Designing a minibinder against an ArpU family regulator

The target is an ArpU family transcriptional regulator from Limosilactobacillus, or possibly one domain of it. The site is a largely helical surface, with aliphatic and aromatic side chains interspersed with polar and charged ones.

Target sequence: MRTMACDLPVDFDRDATARNVRRFFNRRLDWYLSQCGSNRTDLKSPTLSLAGGGGTHSNHAEDKIINGMIAGVVCQCIATAIQNCSHRAKQPSYEILVGCYLDERKDWEVSDKCGFGETRFKELKKEALCEFAERFLYWQTRAGLGEDAVDLISKSDPKATFKRPNNAV

Starting binder, 64 residues: DYEEEIKEVKKRIEKLKKLLNRLKKNGTISKKLERPFNIELRFLSFLAQILMEKEEEEKKEKKK

Predicted complex (target, then binder):
Amino acid sequence: MRTMACDLPVDFDRDATARNVRRFFNRRLDWYLSQCGSNRTDLKSPTLSLAGGGGTHSNHAEDKIINGMIAGVVCQCIATAIQNCSHRAKQPSYEILVGCYLDERKDWEVSDKCGFGETRFKELKKEALCEFAERFLYWQTRAGLGEDAVDLISKSDPKATFKRPNNAV
Amino acid sequence: DYEEEIKEVKKRIEKLKKLLNRLKKNGTISKKLERPFNIELRFLSFLAQILMEKEEEEKKEKKK
């Protein structure tokens, strides 16, 4: 038996994490993109050109510059996280995320291109979303975003995994 | 290839450092504004490191 390269010491709620990532892509991503003047297709390139603080300074403009720069770093973390997701044929996380959320293709179009049936594709998509959540947090942590970081991982409640069945029936 | 990406990332790092230094010299930079510059510089520095490591691995594979 060989040791896996990455043994996870913390249980993630994988269903909840995948839902958080899906909701992030569907509802929050465009806001971050708008704050730094980018669009979804820009995230396909790790050389994403972001507007570093620009324009003239004024007291009310400082917060706009700060927010734009922070959103820019978050967007770069998104692009880099997606790029680093698995490119393997058996787990094509990169192609799934790009197809579904950057190119905004329908799931059946992406599953057909990848060559998987509906049930297998749903499983692979869930794993791709969870992989993204981990890599996205990693890059944000390395950048030092701190309180501005977007953490999409839903941790399992440790006490929920230690519960006694209370079935009186 | 990686070489062009590394050059672009290093160019962005230098631009940000120059801008930050200008704002510090003018005495108009707040602590709030300095933080996002440092975050972006840290991200870009780590990205450049990773790209240089990948470039080195690619060169080894091409040498046989």

The binder engages mainly through its second helix. The start of that helix lies against target Glu62, Ile65, Ile66 and Met69, and later turns reach target Val73, Gln76, Trp139 and Ala143. All structures and binding outcomes here are computed predictions, not experimental measurements. Each mutant is made from the best design so far, called the template.

1. Phe43Asn, in the binder's second helix, makes predicted binding far weaker. Phe43 sits among target Gln76, Cys77, Trp139 and Ala143, whereas the mutant cannot be placed reliably on the target. A small polar amide probably cannot replace the nonpolar surface that the ring buries.

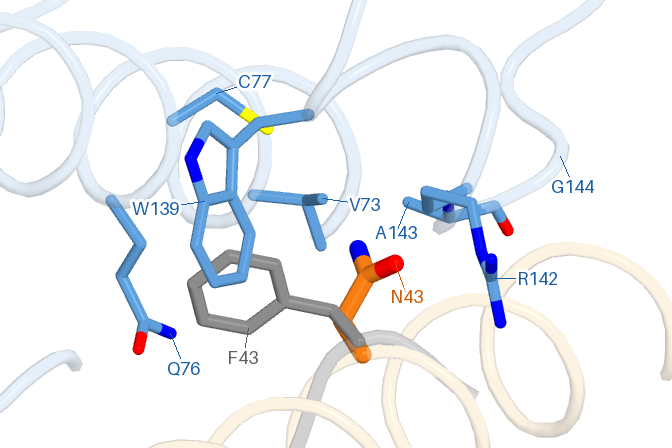
Phe43Asn overlaid on the template's pose, with the old side chain in gray, the new in orange, and target residues including Gln76, Cys77, Trp139 and Ala143 in blue. These views use one predicted model apiece and draw its polar contacts as dashes; the text goes by what most predictions agree on, which may be fewer bonds.

2. With Leu33Met and Leu47Phe, both in the second helix, predicted binding is weaker. Met33 keeps the leucine's contacts with target Glu62 and Ile65 and adds Ile66, while Phe47 stays on target Trp139 and adds Pro46 and Thr80. The extra contacts do not explain the loss, and neither substitution can be singled out.

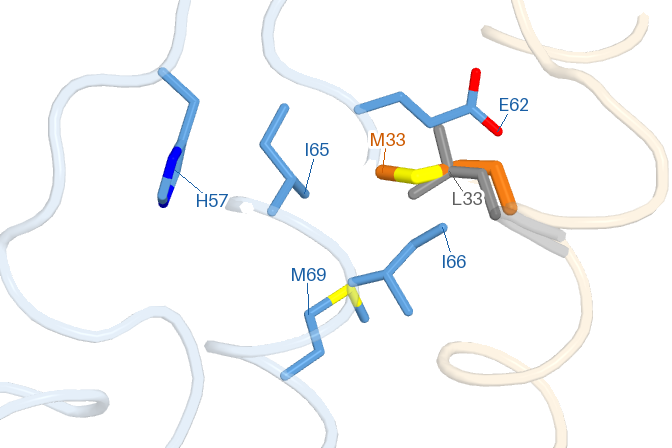
Leu33Met beside target Glu62, Ile65 and Ile66.

3. Glu5Thr in the first helix, paired with Leu33His, gives far weaker predicted binding. In the template, Glu5 only grazes target Pro46 and Thr47, while Leu33 rests against Glu62 and Ile65. The mutant has no dependable bound model. Putting a polar ring into the leucine's packing is a plausible cause, though the substitutions are not separated.

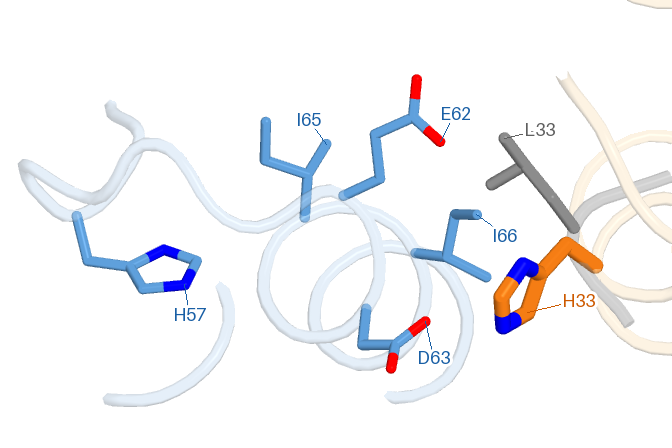
Leu33His with target Glu62, Asp63, Ile65 and Ile66.

4. Phe46His, further along the second helix, strengthens predicted binding. Like phenylalanine, histidine lies against target Tyr138, Trp139 and Arg142, but it also forms a hydrogen bond to Tyr138. The gain likely comes from keeping a flat ring while adding a polar partner for the tyrosine. This mutant becomes the template.

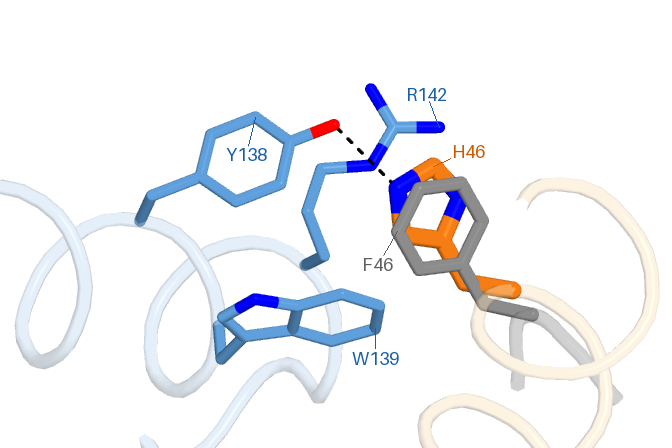
Phe46His among target Tyr138, Trp139 and Arg142.

5. When Glu40Asp and Arg42Lys are combined in the second helix, predicted binding is far weaker. Glu40 touches target Val73 and hydrogen-bonds to Gln76, and Arg42 lies against target Ala143 and hydrogen-bonds to its backbone. No convincing complex emerges for the mutant. Both charges are preserved, which suggests that reach or hydrogen-bond geometry matters at one or both positions.

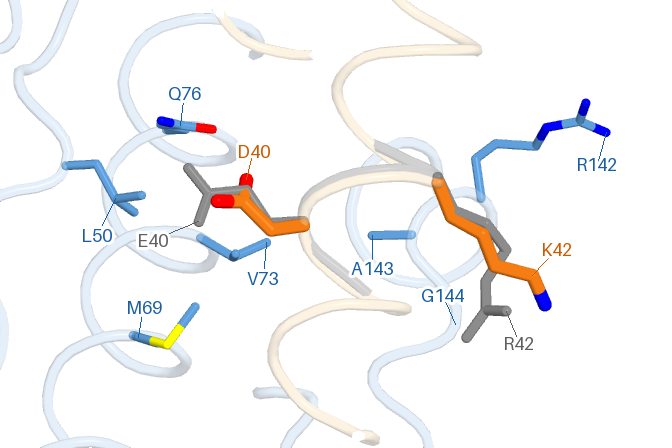
Glu40Asp and Arg42Lys near target Val73, Gln76 and Ala143.

6. Leu47His leaves predicted binding much weaker. Both leucine and histidine contact target Trp139, so the contacts offer no explanation.

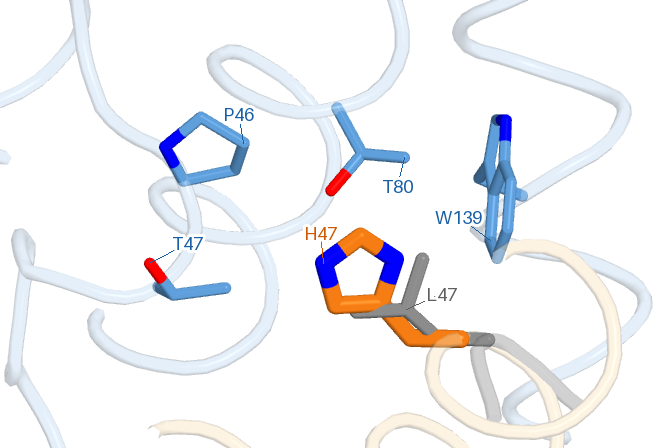
Leu47His with target Pro46, Thr47, Thr80 and Trp139.

7. For Arg42Leu, predicted binding is far weaker. Leucine cannot donate the arginine's hydrogen bond to the backbone of target Ala143, and the mutant's placement is uncertain. The position appears to need the length or polar tip of arginine as well as its nonpolar stem.

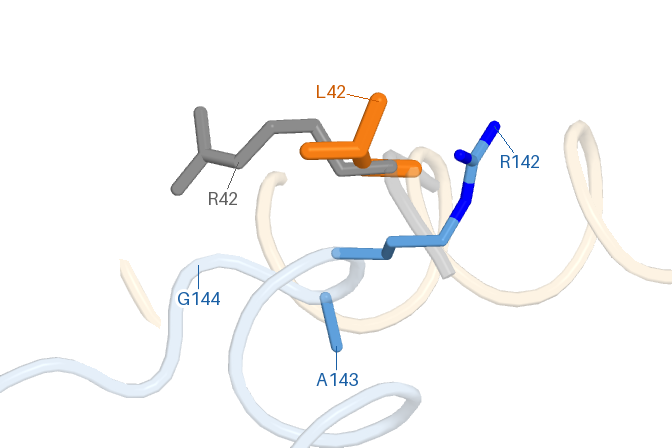
Arg42Leu beside target Arg142, Ala143 and Gly144.

8. Thr28Lys, in the loop between the binder's helices, gives stronger predicted binding. Neither residue makes a lasting contact with the target. Longer-range attraction to acidic target residues such as Glu62 and Asp63, or an altered loop shape, might contribute, but both are conjecture. Lys28 joins His46 in the template.

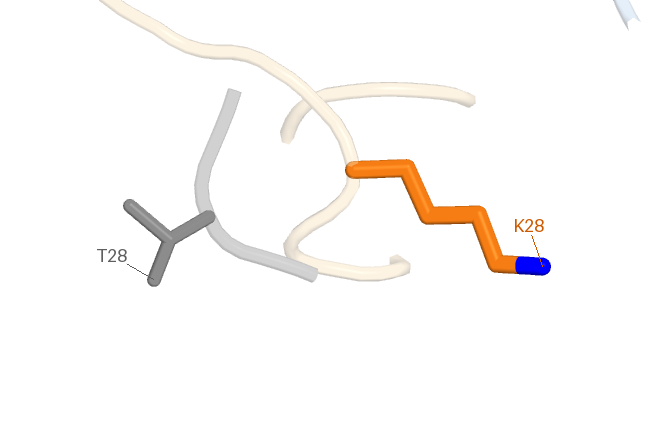
Thr28Lys with the earlier binder overlaid on the new pose and no target residue near enough to draw.

9. Leu33Tyr together with Phe43Gln weakens predicted binding sharply. The template has Leu33 against target Glu62 and Ile65, and Phe43 against Gln76, Cys77, Thr80, Trp139 and Ala143; the mutant finds no reliable fit. An amide at position 43 recalls mutant 1 and may be enough to cause the loss, leaving the effect of the bulkier Tyr33 unknown.

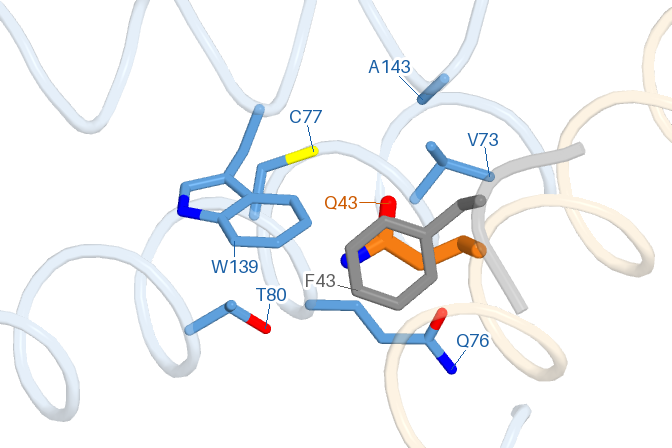
Phe43Gln among target Gln76, Cys77, Thr80, Trp139 and Ala143.

10. Ile50Leu, late in the second helix, leaves predicted binding about the same. Either isomer rests on target Trp139. Binder His46 loses its hydrogen bond to target Tyr138 and its packing against Tyr138 and Trp139, with no evident net cost, so these contacts may not be essential. The template keeps Ile50.

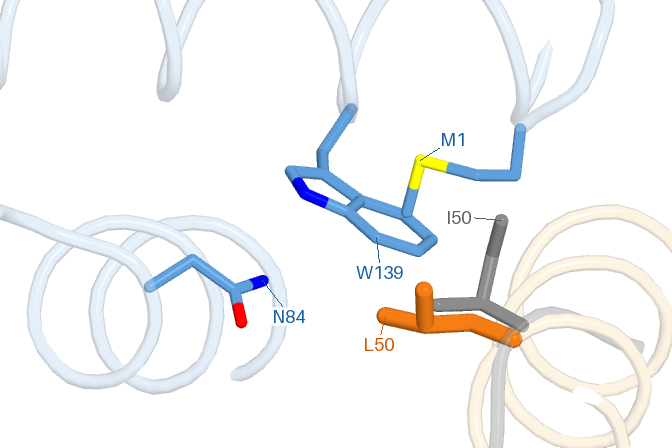
Ile50Leu with target Met1, Asn84 and Trp139.

11. Glu40Asp with Leu51Ile makes predicted binding far weaker. Glu40 reaches target Val73 and Gln76, whereas Leu51, on the same helix, has no consistent target partner. The mutant's binding mode is unresolved. Because mutant 5 shares Glu40Asp, the shortened acid is the likelier cause, although it is not isolated in either case.

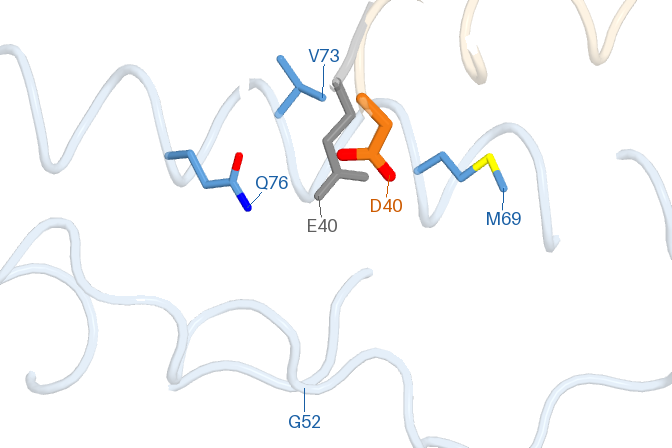
Glu40Asp near target Met69, Val73 and Gln76.

12. With Glu5Gln and Leu47His together, predicted binding is stronger. Gln5 barely reaches target Pro46 and no longer brushes Thr47, while His47 lies on Trp139 as leucine does. These contacts do not account for the gain. Leu47His alone is strongly unfavorable in mutant 6, which lacks both Gln5 and Lys28, so its effect may depend on context, or removing the charge at position 5 may outweigh it. Both substitutions enter the template.

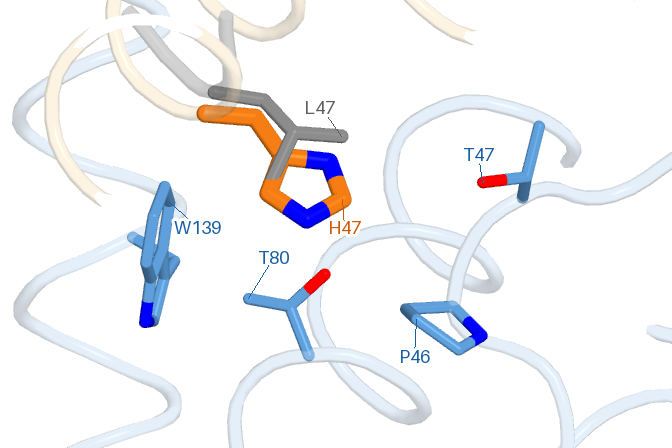
Leu47His beside target Pro46, Thr47, Thr80 and Trp139.

13. Ile50Val and Lys64Gln produce essentially no change in predicted binding. The smaller valine still reaches target Trp139, and the binder's last residue has no stable target contact in either form. With mutant 10, this suggests that position 50 accepts several branched aliphatic side chains. Neither substitution is kept.

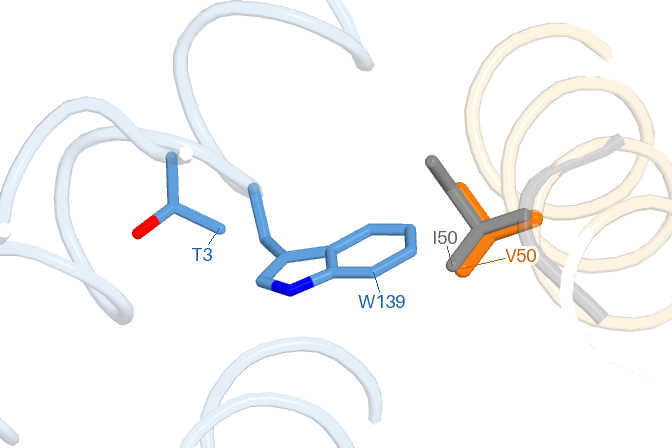
Ile50Val with target Thr3 and Trp139.

14. After Phe43Leu, predicted binding is far weaker. The phenyl ring spans target Gln76, Cys77, Thr80, Trp139 and Ala143, and with leucine no well-defined complex is predicted. Since leucine fares poorly, as the amides do, hydrophobicity alone seems insufficient: this pocket probably needs the ring's size and flat shape.

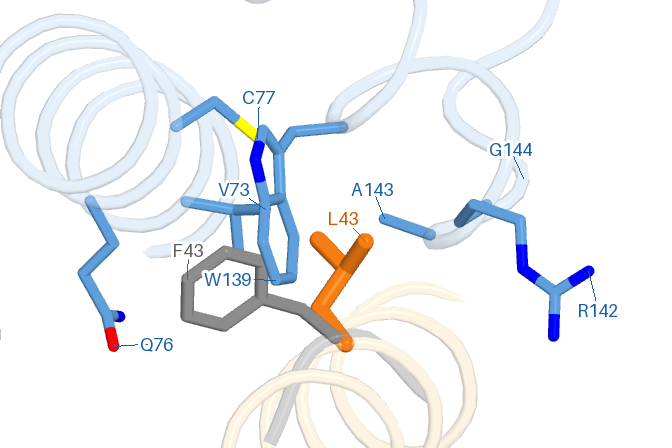
Phe43Leu overlaid on the template's pose, among target Gln76, Cys77, Trp139 and Ala143.

15. Lys32Phe and Arg35Leu, early in the second helix, greatly weaken predicted binding. Lys32 forms a salt bridge with target Asp63 and leans on Ile66, while Arg35 pairs with target Asp148 and hydrogen-bonds to the Leu145 backbone. Nonpolar side chains can make none of these polar links, which may be why the mutant has no settled position. The share of each substitution is unknown.

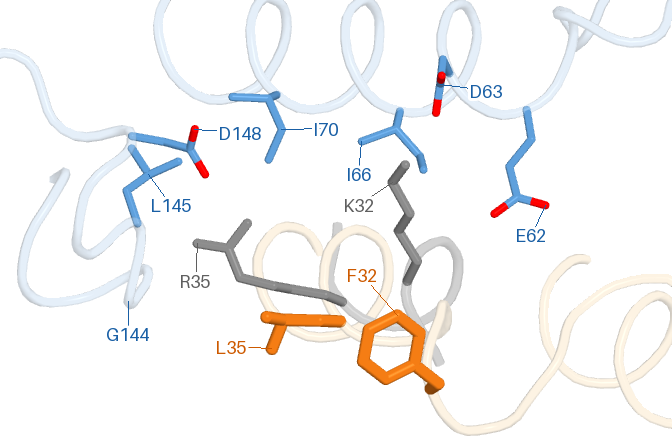
Lys32Phe and Arg35Leu overlaid on the template's pose, near target Asp63, Ile66, Leu145 and Asp148.

16. For Pro36Ala, in the second helix, predicted binding is about unchanged. Proline touches target Ile66, Met69 and Ile70, and alanine retains only Met69. Binder Lys32 also loses its contacts with target Asp63 and Ile66, while binder His47 gains one with Thr80. That contact, or alanine's greater helix propensity, may offset the losses. The template keeps Pro36.

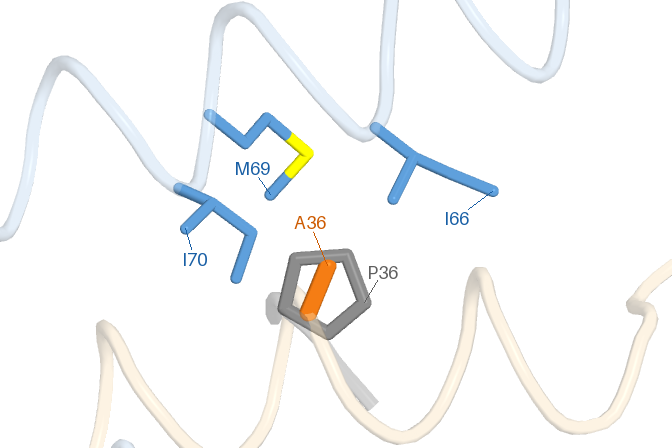
Pro36Ala beside target Ile66, Met69 and Ile70.

17. Pairing Pro36Ala with Glu40Lys gives weaker predicted binding. The contact changes of mutant 16 recur, and Lys40 still touches target Val73 but lacks the hydrogen bond to Gln76. Binder Ile39 gains a contact with target Gly144, and binder Phe43 one with Val73. As Pro36Ala alone is neutral, Glu40Lys is the likely cause, through the lost bond or the reversed charge.

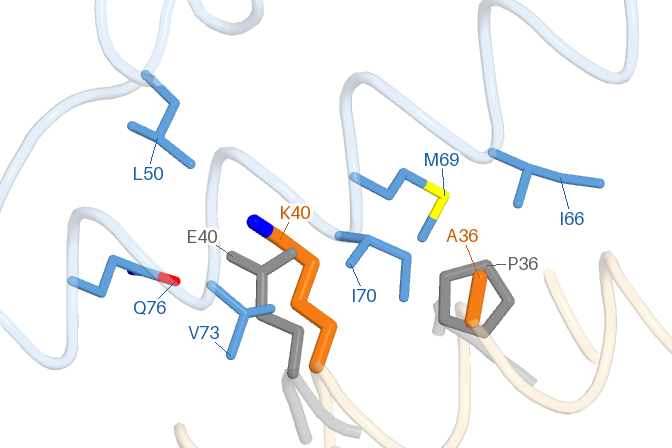
Pro36Ala and Glu40Lys with target Ile66, Met69, Val73 and Gln76.

The best design is mutant 12, which carries Glu5Gln, Thr28Lys, Phe46His and Leu47His. Its predicted binding is far stronger than that of the starting binder, and its interface is modelled with confidence.

Final sequence: DYEEQIKEVKKRIEKLKKLLNRLKKNGKISKKLERPFNIELRFLSHHAQILMEKEEEEKKEKKK

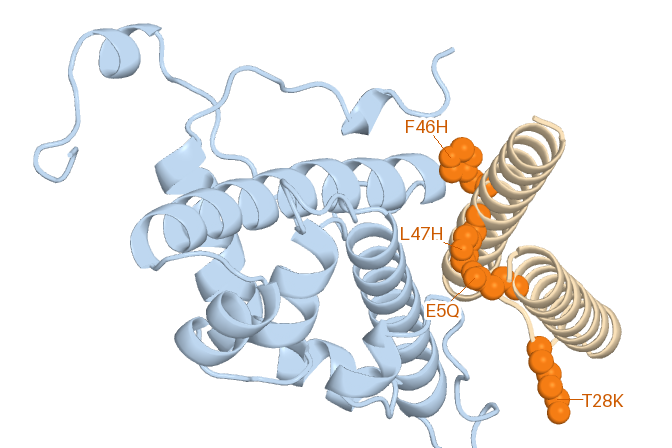
The final complex, with the target in pale blue, the binder in pale orange, and side chains that differ from the start as orange spheres.

Against this target, the predictions favor a helix with a nonpolar center and polar contacts around it. Binder Phe43 fills the pocket by target Cys77, Trp139 and Ala143, while binder Leu33, Pro36, Phe37 and Ile39 cover the nonpolar stretch from target Ile65 to Val73. Binder position 46 favors histidine, a ring that can hydrogen-bond to target Tyr138 and Arg142. Position 40 favors glutamate, reaching target Gln76, and position 42 favors arginine, although it retains only its packing against target Ala143 in the final model. Basic residues at binder positions 32 and 35 complement target Asp63 and Asp148, though the first salt bridge appears dispensable.

Position 50 tolerates isoleucine, leucine or valine, and position 36 tolerates alanine. Lys28 helps without steady target contact, and His47 is favored only alongside Gln5 and Lys28. The predictions argue against smaller or polar residues at 43, leucine at 42 and lysine at 40. On the less certain evidence of double mutants, they also disfavor aspartate at 40, replacing Leu33, and making both 32 and 35 nonpolar.